The target is a four-helix bundle protein from Roseisolibacter agri, or possibly one domain of it.

Target sequence: MQPARRPSQPAVSFRDLRVWQEAIKLVVDVRPLCANLRQSRHWDLADQLRRAARSVHANLAEGWGRRTVRDRAKFYTESWSSLQEVETLLIEASTDDCTPAELLQPCIRRVHNTTRLLSAFRRATREKTESAEAEDGTAEDGTASNDEA

The starting design, a 65-residue helical minibinder: MSEDYESEEEFVEDTMAYVSAWAGPDHEEARKLLKKKVEKEKDPERKKILKKMLEKFEKMLAARQ

The predicted pose of the binder on its target:
């Protein structure tokens, strides 16, 4: 007994996505920083940083499973917003003299790598959405692209 | 040399991220997009990299049949 032909959405795991792997590593990287922030009595900052870092990878995984590019783009935008939150919380942590650079620098590098990859994700879904709208016909804002002439 | 190596890794990662986000789990759409990127790429070194990526992907798809 063999299974029927697989659906058009094969079981490709989000675990294979480099951007997701980087987002998981971000959680690992922030862990010792959060411990340091708690020792410095920055309880709220540590908790916000931990939750924001978790949200980056969680939204990526959820978006990957969505059927339409529009739904995927929404989750990738939420992931990007969480990554921006991580970045600004890292900047806040850097203003505290008790925050060691050895704990900050890996997090900053991880944010930059994750941002680059996530930007590619968001760019692709935006461009695909725009391409689908153009193919949908006369509803284009197509006169705008020719206004330069 | 090591800068070129790091740039190539980033190029591959960025390309795979873009293609994956575009196609989602639709492997045929990913194949078509990657093929188009090979055709449009002007940099000979990047074109070689894209061709290797496409060949590896097509081999994986054929193995799944």
């Amino acid at each position: 007994m063999q299974p029927a032909r697989r659906p058009s959405q094969p079981a490709v795991s989000f675990r294979d996505l480099r951007v997701w792997q980087e987002a998981i590593k971000l959680v690992v990287d922030v862990r010792p920083l959060c411990a340091n922030l708690r020792q410095s009595r920055h309880w709220d900052l540590a908790d916000q940083l931990r939750r924001a870092a978790r949200s980056v990878h969680a939204n990526l995984a959820e978006g990957w499973g969505r059927r339409t590019v529009r739904d995927r783009a929404k989750f990738y935008t939420e992931s990007w917003s969480s990554l921006q939150e991580v970045e600004t919380l890292l900047i806040e942590a850097s203003t505290d003299d008790c925050t060691p650079a050895e704990l900050l620098q890996p997090c900053i590098r991880r944010v930059h790598n994750t941002t680059r990859l996530l930007s590619a994700f968001r760019r692709a879904t935006r461009e695909k959405t725009e391409s689908a709208e153009a193919e949908d016909g006369t509803a284009e804002d197509g006169t705008a692209s020719n206004d330069e002439a | 040399m090591s800068e070129d190596y790091e740039s190539e890794e980033e190029f591959v990662e960025d390309t795979m991220a873009y293609v994956s986000a575009w196609a989602g789990p639709d492997h045929e759409e990913a194949r078509k997009l990657l093929k188009k990127k090979v055709e449009k790429e002007k940099d000979p070194e990047r074109k070689k990299i894209l061709k290797k990526m496409l060949e590896k992907f097509e081999k994986m798809l054929a193995a799944r049949q």

The site centers on the target helix running from R116 to K128, where charged side chains flank the nonpolar L117, A120, F121 and A124. Target R18, W64 and an N-terminal loop lie nearby. All structures here are computed, and every effect on binding is a judgment drawn from a modelled interface rather than a measurement. Substitutions always refer to the binder, and each variant is compared with the reference, the best design up to that point.

A17Y+A21W+W22L alters the binder's first helix, where both alanines rest on target F121, and W22 lies against target A124, E127 and K128. The combination is predicted to impair binding severely. No reliable pose emerges, perhaps because two large rings cannot fit where methyl groups sat.

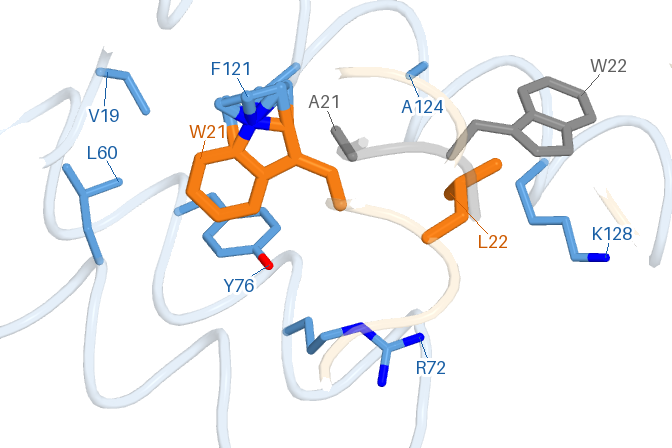
A21W and W22L near target F121, A124 and K128, with old side chains gray, new ones orange and target residues blue. Dashes in these pictures mark polar contacts in a single prediction; the discussion ignores those that don't recur across predictions.

S20Q replaces a serine touching target W64 and F121. It is predicted to improve binding greatly and becomes the reference. Glutamine instead meets target A11 and L17, so its extra length probably lets it reach the N-terminal segment.

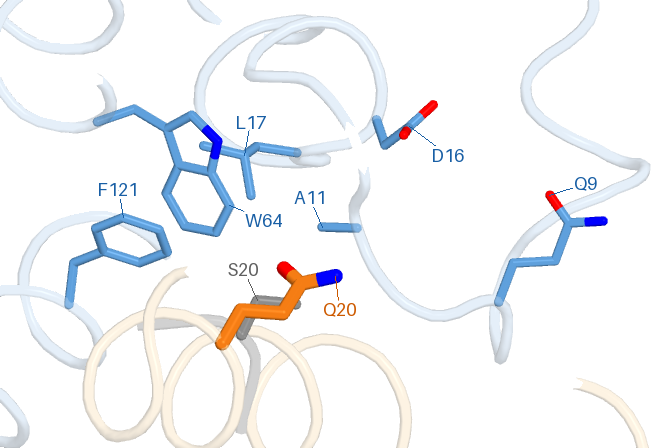
S20Q with target A11, L17, W64 and F121.

In D14V+W22Y+K56A, the outgoing aspartate forms a salt bridge with target R116, the tryptophan covers target A124, E127 and K128, and the lysine touches target S8. Binding is predicted to improve, and all three substitutions are carried forward. Y22 keeps the tryptophan's contacts, while V14 and A56 only graze the target. Binder E10 now pairs with R116, possibly compensating for the aspartate, and binder Q20 hydrogen-bonds to the backbone of target Q9. No single substitution can be credited.

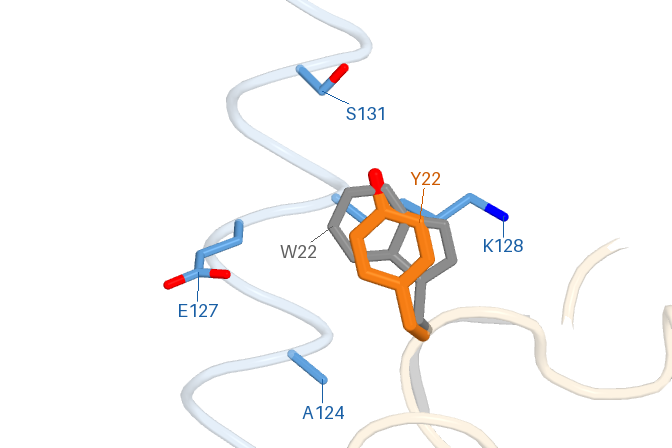
W22Y with target A124, E127, K128 and S131.

Y18M+L61I+A63E changes a tyrosine that lies along target R123 and A124 and hydrogen-bonds to E127, a leucine touching target P10, and an alanine with no lasting contact. This variant is predicted to impair binding sharply. M18 reaches only target A120, and neither I61 nor E63 engages the target. Losing the tyrosine's ring and hydroxyl is a plausible cause.

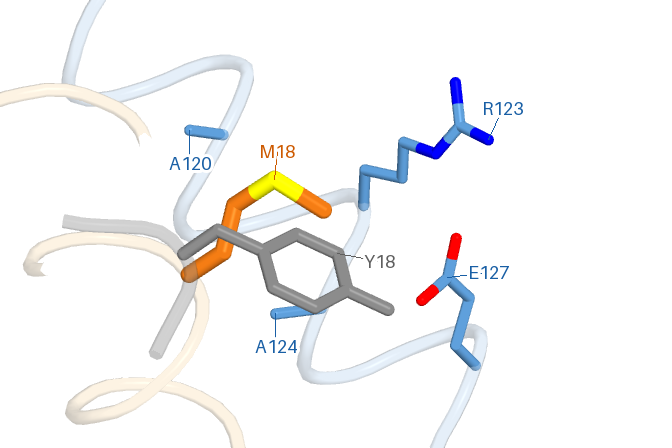
Y18M with target A120, R123, A124 and E127.

E13Q+V14K+Y22M affects the glutamate paired with target R18, the valine skimming target R116 and L117, and the tyrosine against target A124, E127 and K128. Predicted binding is heavily impaired, and the binder finds no dependable placement. Removing a negative charge and adding a positive one may be costly among the target's arginines, as may losing the ring.

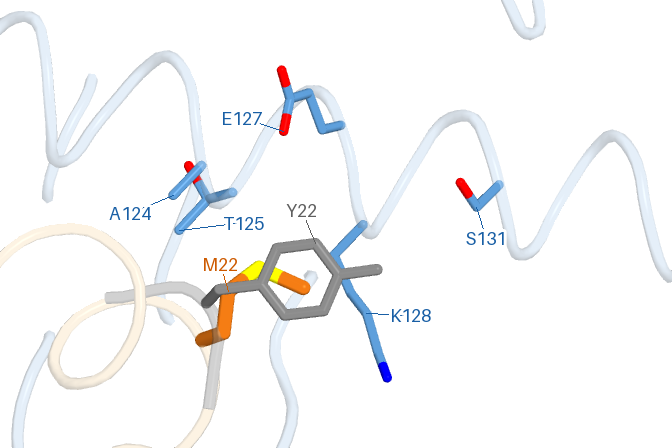
Y22M with target A124, E127 and K128.

A17L enlarges the alanine on target F121. Alone, it is predicted to impair binding greatly. The leucine touches more of the target (L17, R18, V19, L117 and F121), but binder Y18 loses target R123, and binder Y22 loses its backbone hydrogen bond to target K128. The added bulk probably stops the helix from seating properly, so more contact need not mean a better fit.

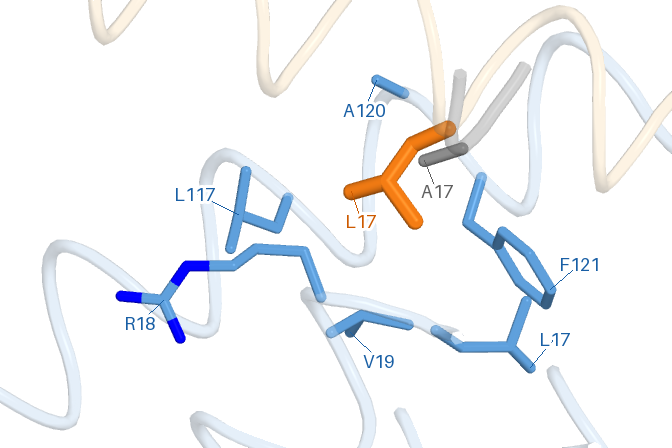
A17L with target L17, R18, V19, L117 and F121.

E13D+A17L+Y22I combines that leucine with changes to the glutamate facing target R18 and the tyrosine beside target K128. A large impairment of binding is predicted, with no credible pose. Since A17L is damaging by itself, the result says little about the other two substitutions.

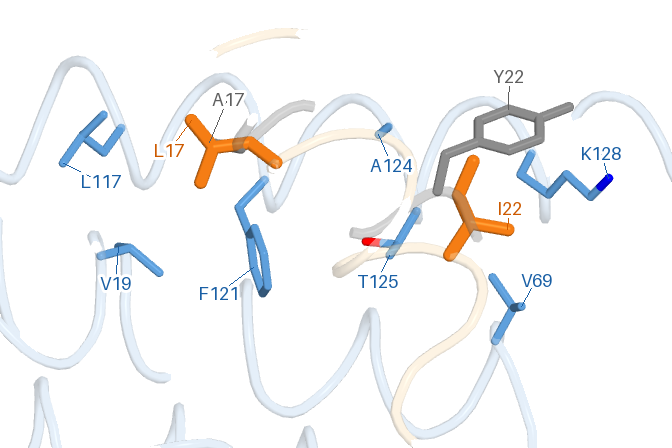
Y22I and A17L with target L117, F121, A124 and K128.

A21G+P25G+F57Y replaces an alanine on target F121, a proline brushing target W64 and R72, and a phenylalanine against target Q9 and P10. The set is predicted to improve binding and becomes the reference. The pose shifts: G21 makes a backbone hydrogen bond to target T125, G25 grazes target V12 and W64, and Y57 has no persistent contact. Binder V14 and A17 now rest on target L117, M16 on target R18, and Y18 on target A120. The glycines may allow a closer approach, although their contribution is not isolated.

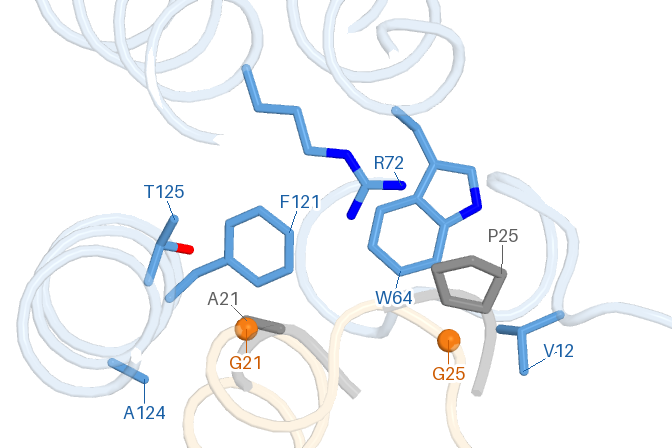
A21G and P25G with target W64, R72, F121 and T125.

E13Q+M16F+L61I alters two residues that contact target R18 and a leucine just reaching target Q9. It is predicted to impair binding. Q13 and F16 both stay against the arginine, while I61 loses contact. The salt bridge has become a neutral hydrogen bond, which probably suits the charged arginine less well.

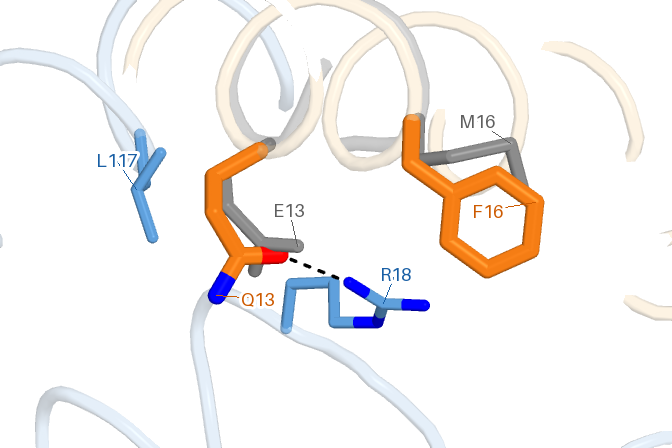
E13Q and M16F with target R18 and L117.

Y22W restores the original residue where tyrosine meets target A124, E127 and K128. The reversal is predicted to impair binding. Tryptophan keeps E127 and K128 but misses A124, and contacts gained elsewhere, including a salt bridge from binder R64 to target D16, do not compensate. The smaller ring seems to fit the current pose better.

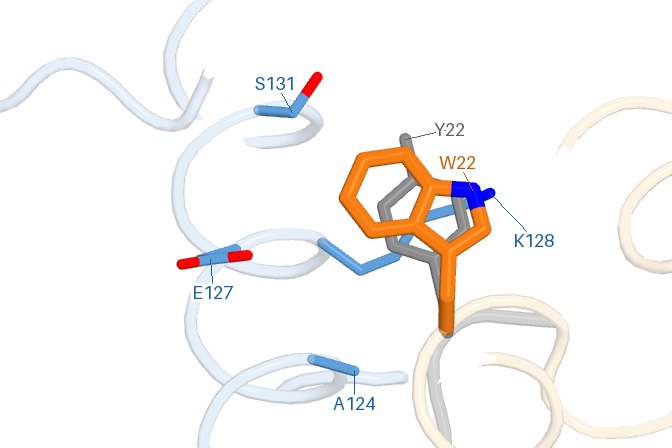
Y22W with target A124, E127, K128 and S131.

E13K+G25L+L61F changes the partner of target R18, the glycine near target V12 and W64, and the leucine near target Q9. The prediction is impaired binding. K13 finds target E22 but gives up R18 and sits close to the like-charged target K25, probably a poor exchange. Binder L25 and F61 touch target W64 and P10, respectively, while binder G24 loses its backbone hydrogen bond to target R72.

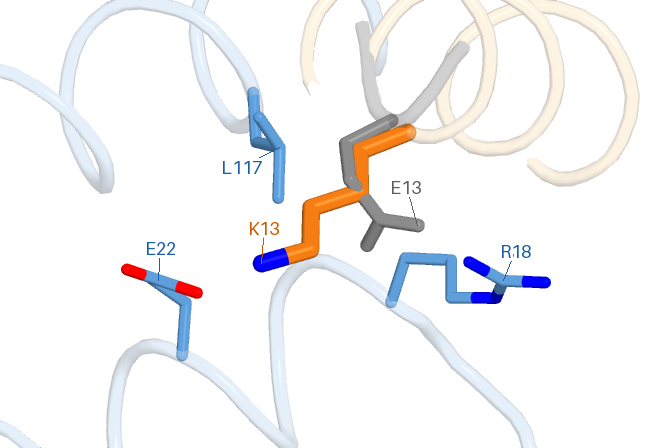
E13K with target R18, E22 and L117.

G25T adds a side chain to the loop glycine bordering target V12 and W64. It is predicted to leave binding essentially unchanged and is not kept. Threonine rests on W64, and the pose moves, gaining target P7, S8 and P10 while giving up contacts with target R18, L117 and A120. These changes may roughly cancel.

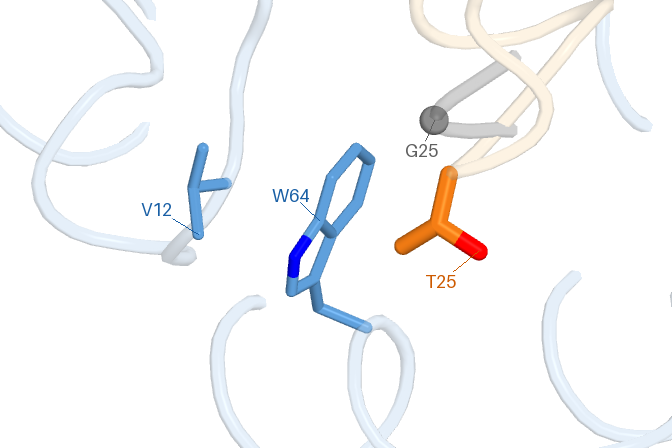
G25T with target V12 and W64.

E10S+E13R+A17L replaces the glutamates paired with target R116 and R18, along with the alanine on target L117. The trio is predicted to impair binding drastically and yields no trustworthy pose. Lost charge pairing probably compounds the crowding at binder position 17.

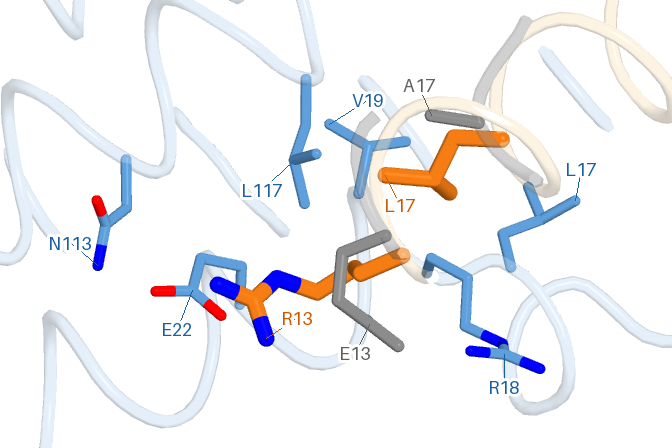
A17L and E13R, overlaid on the reference pose, with target R18, V19 and L117.

E13R+E29K+L61A changes the glutamates that bridge to target R18 and K128, and the leucine at the edge of target Q9. Here binding is predicted to be strongly impaired, and no placement is convincing. Both charge reversals would put positive groups opposite positive target residues, making repulsion a likely explanation.

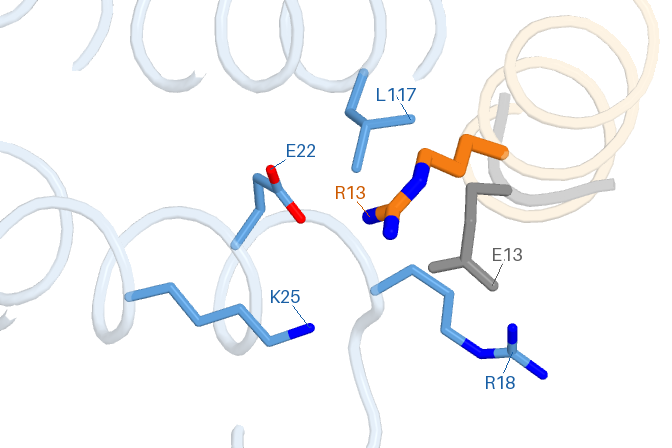
E13R, overlaid on the reference pose, with target R18, E22 and K25.

V14I lengthens the valine on target L117. No appreciable change in binding is predicted, so valine stays. Isoleucine also touches target R116, but either branched side chain appears to cover the leucine adequately.

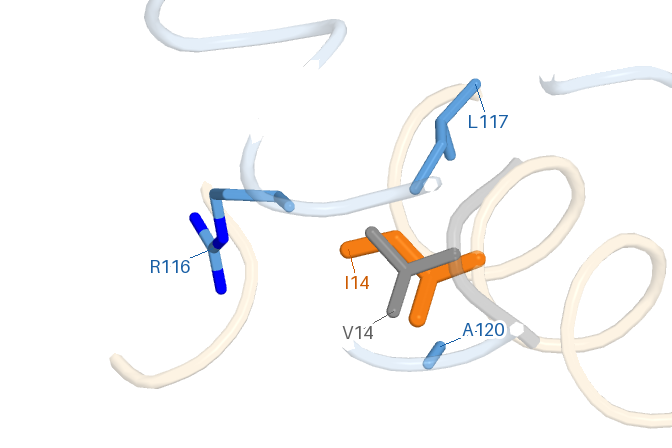
V14I with target R116, L117 and A120.

E13A+A17I+Q20P replaces the glutamate at target R18, the alanine at target L117, and a glutamine that now hydrogen-bonds to the backbone of target D16 and R18. Together they are predicted to impair binding profoundly, leaving the pose unresolved. Each could contribute: alanine cannot form the salt bridge, isoleucine adds bulk, and proline lacks the side-chain amide and tends to distort helices.

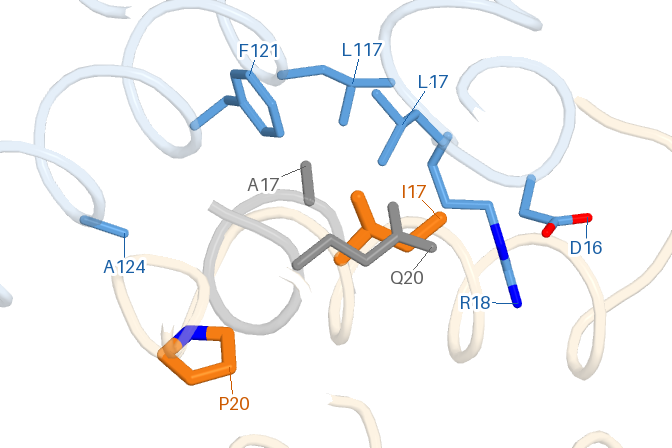
Q20P and A17I, overlaid on the reference pose, with target D16, L17, R18 and L117.

E10F+E13Q+L61Y alters the partners of target R116 and R18, plus the leucine close to target Q9. This combination is predicted to impair binding. In a shifted pose, F10 lies against target N113 and R116, Q13 stays beside R18, and Y61 makes no stable contact. Packing alone apparently does not replace the lost salt bridges.

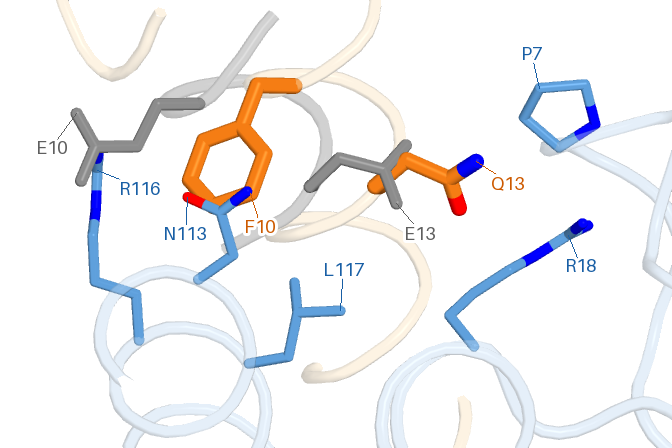
E13Q and E10F with target R18, N113 and R116.

The best design overall carries D14V+S20Q+A21G+W22Y+P25G+K56A+F57Y. Its interface is modelled with confidence, and it is predicted to bind far better than the starting design.

Its sequence: MSEDYESEEEFVEVTMAYVQGYAGGDHEEARKLLKKKVEKEKDPERKKILKKMLEAYEKMLAARQ

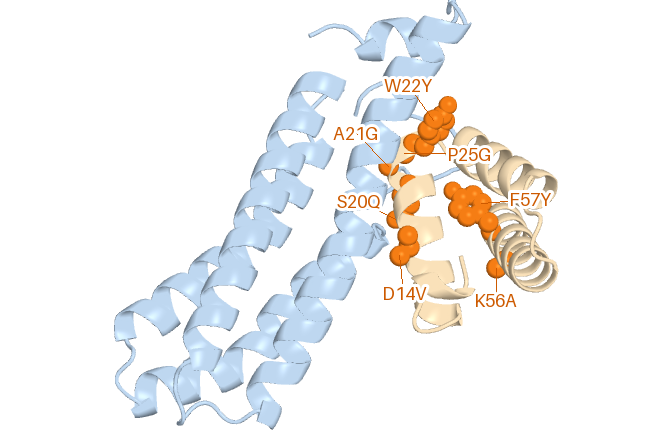
The final complex, with the target pale blue, the binder pale orange and side chains that differ from the start as orange spheres.

The predictions favor a binder whose first helix lies close to the target's nonpolar patch, with glutamates at binder positions 10, 13 and 29 facing target R116, R18 and K128. Every variant that changes one of these fares worse, although none tests the change alone. Glutamine at binder position 20, which reaches the backbone of target D16 and R18, gives the clearest single gain. Tyrosines at binder positions 18 and 22 suit the surface around target A124 and E127, with tyrosine preferred to tryptophan at 22.

Small residues are favored where the helices meet: alanine at binder position 17 and, less certainly, glycine at 21. Binder position 14 accepts valine or isoleucine, and 25 accepts glycine or threonine. The predictions argue against bulk at position 17, against removing the aromatic rings at 18 and 22, and against neutralizing or reversing the charges that face the target's basic residues.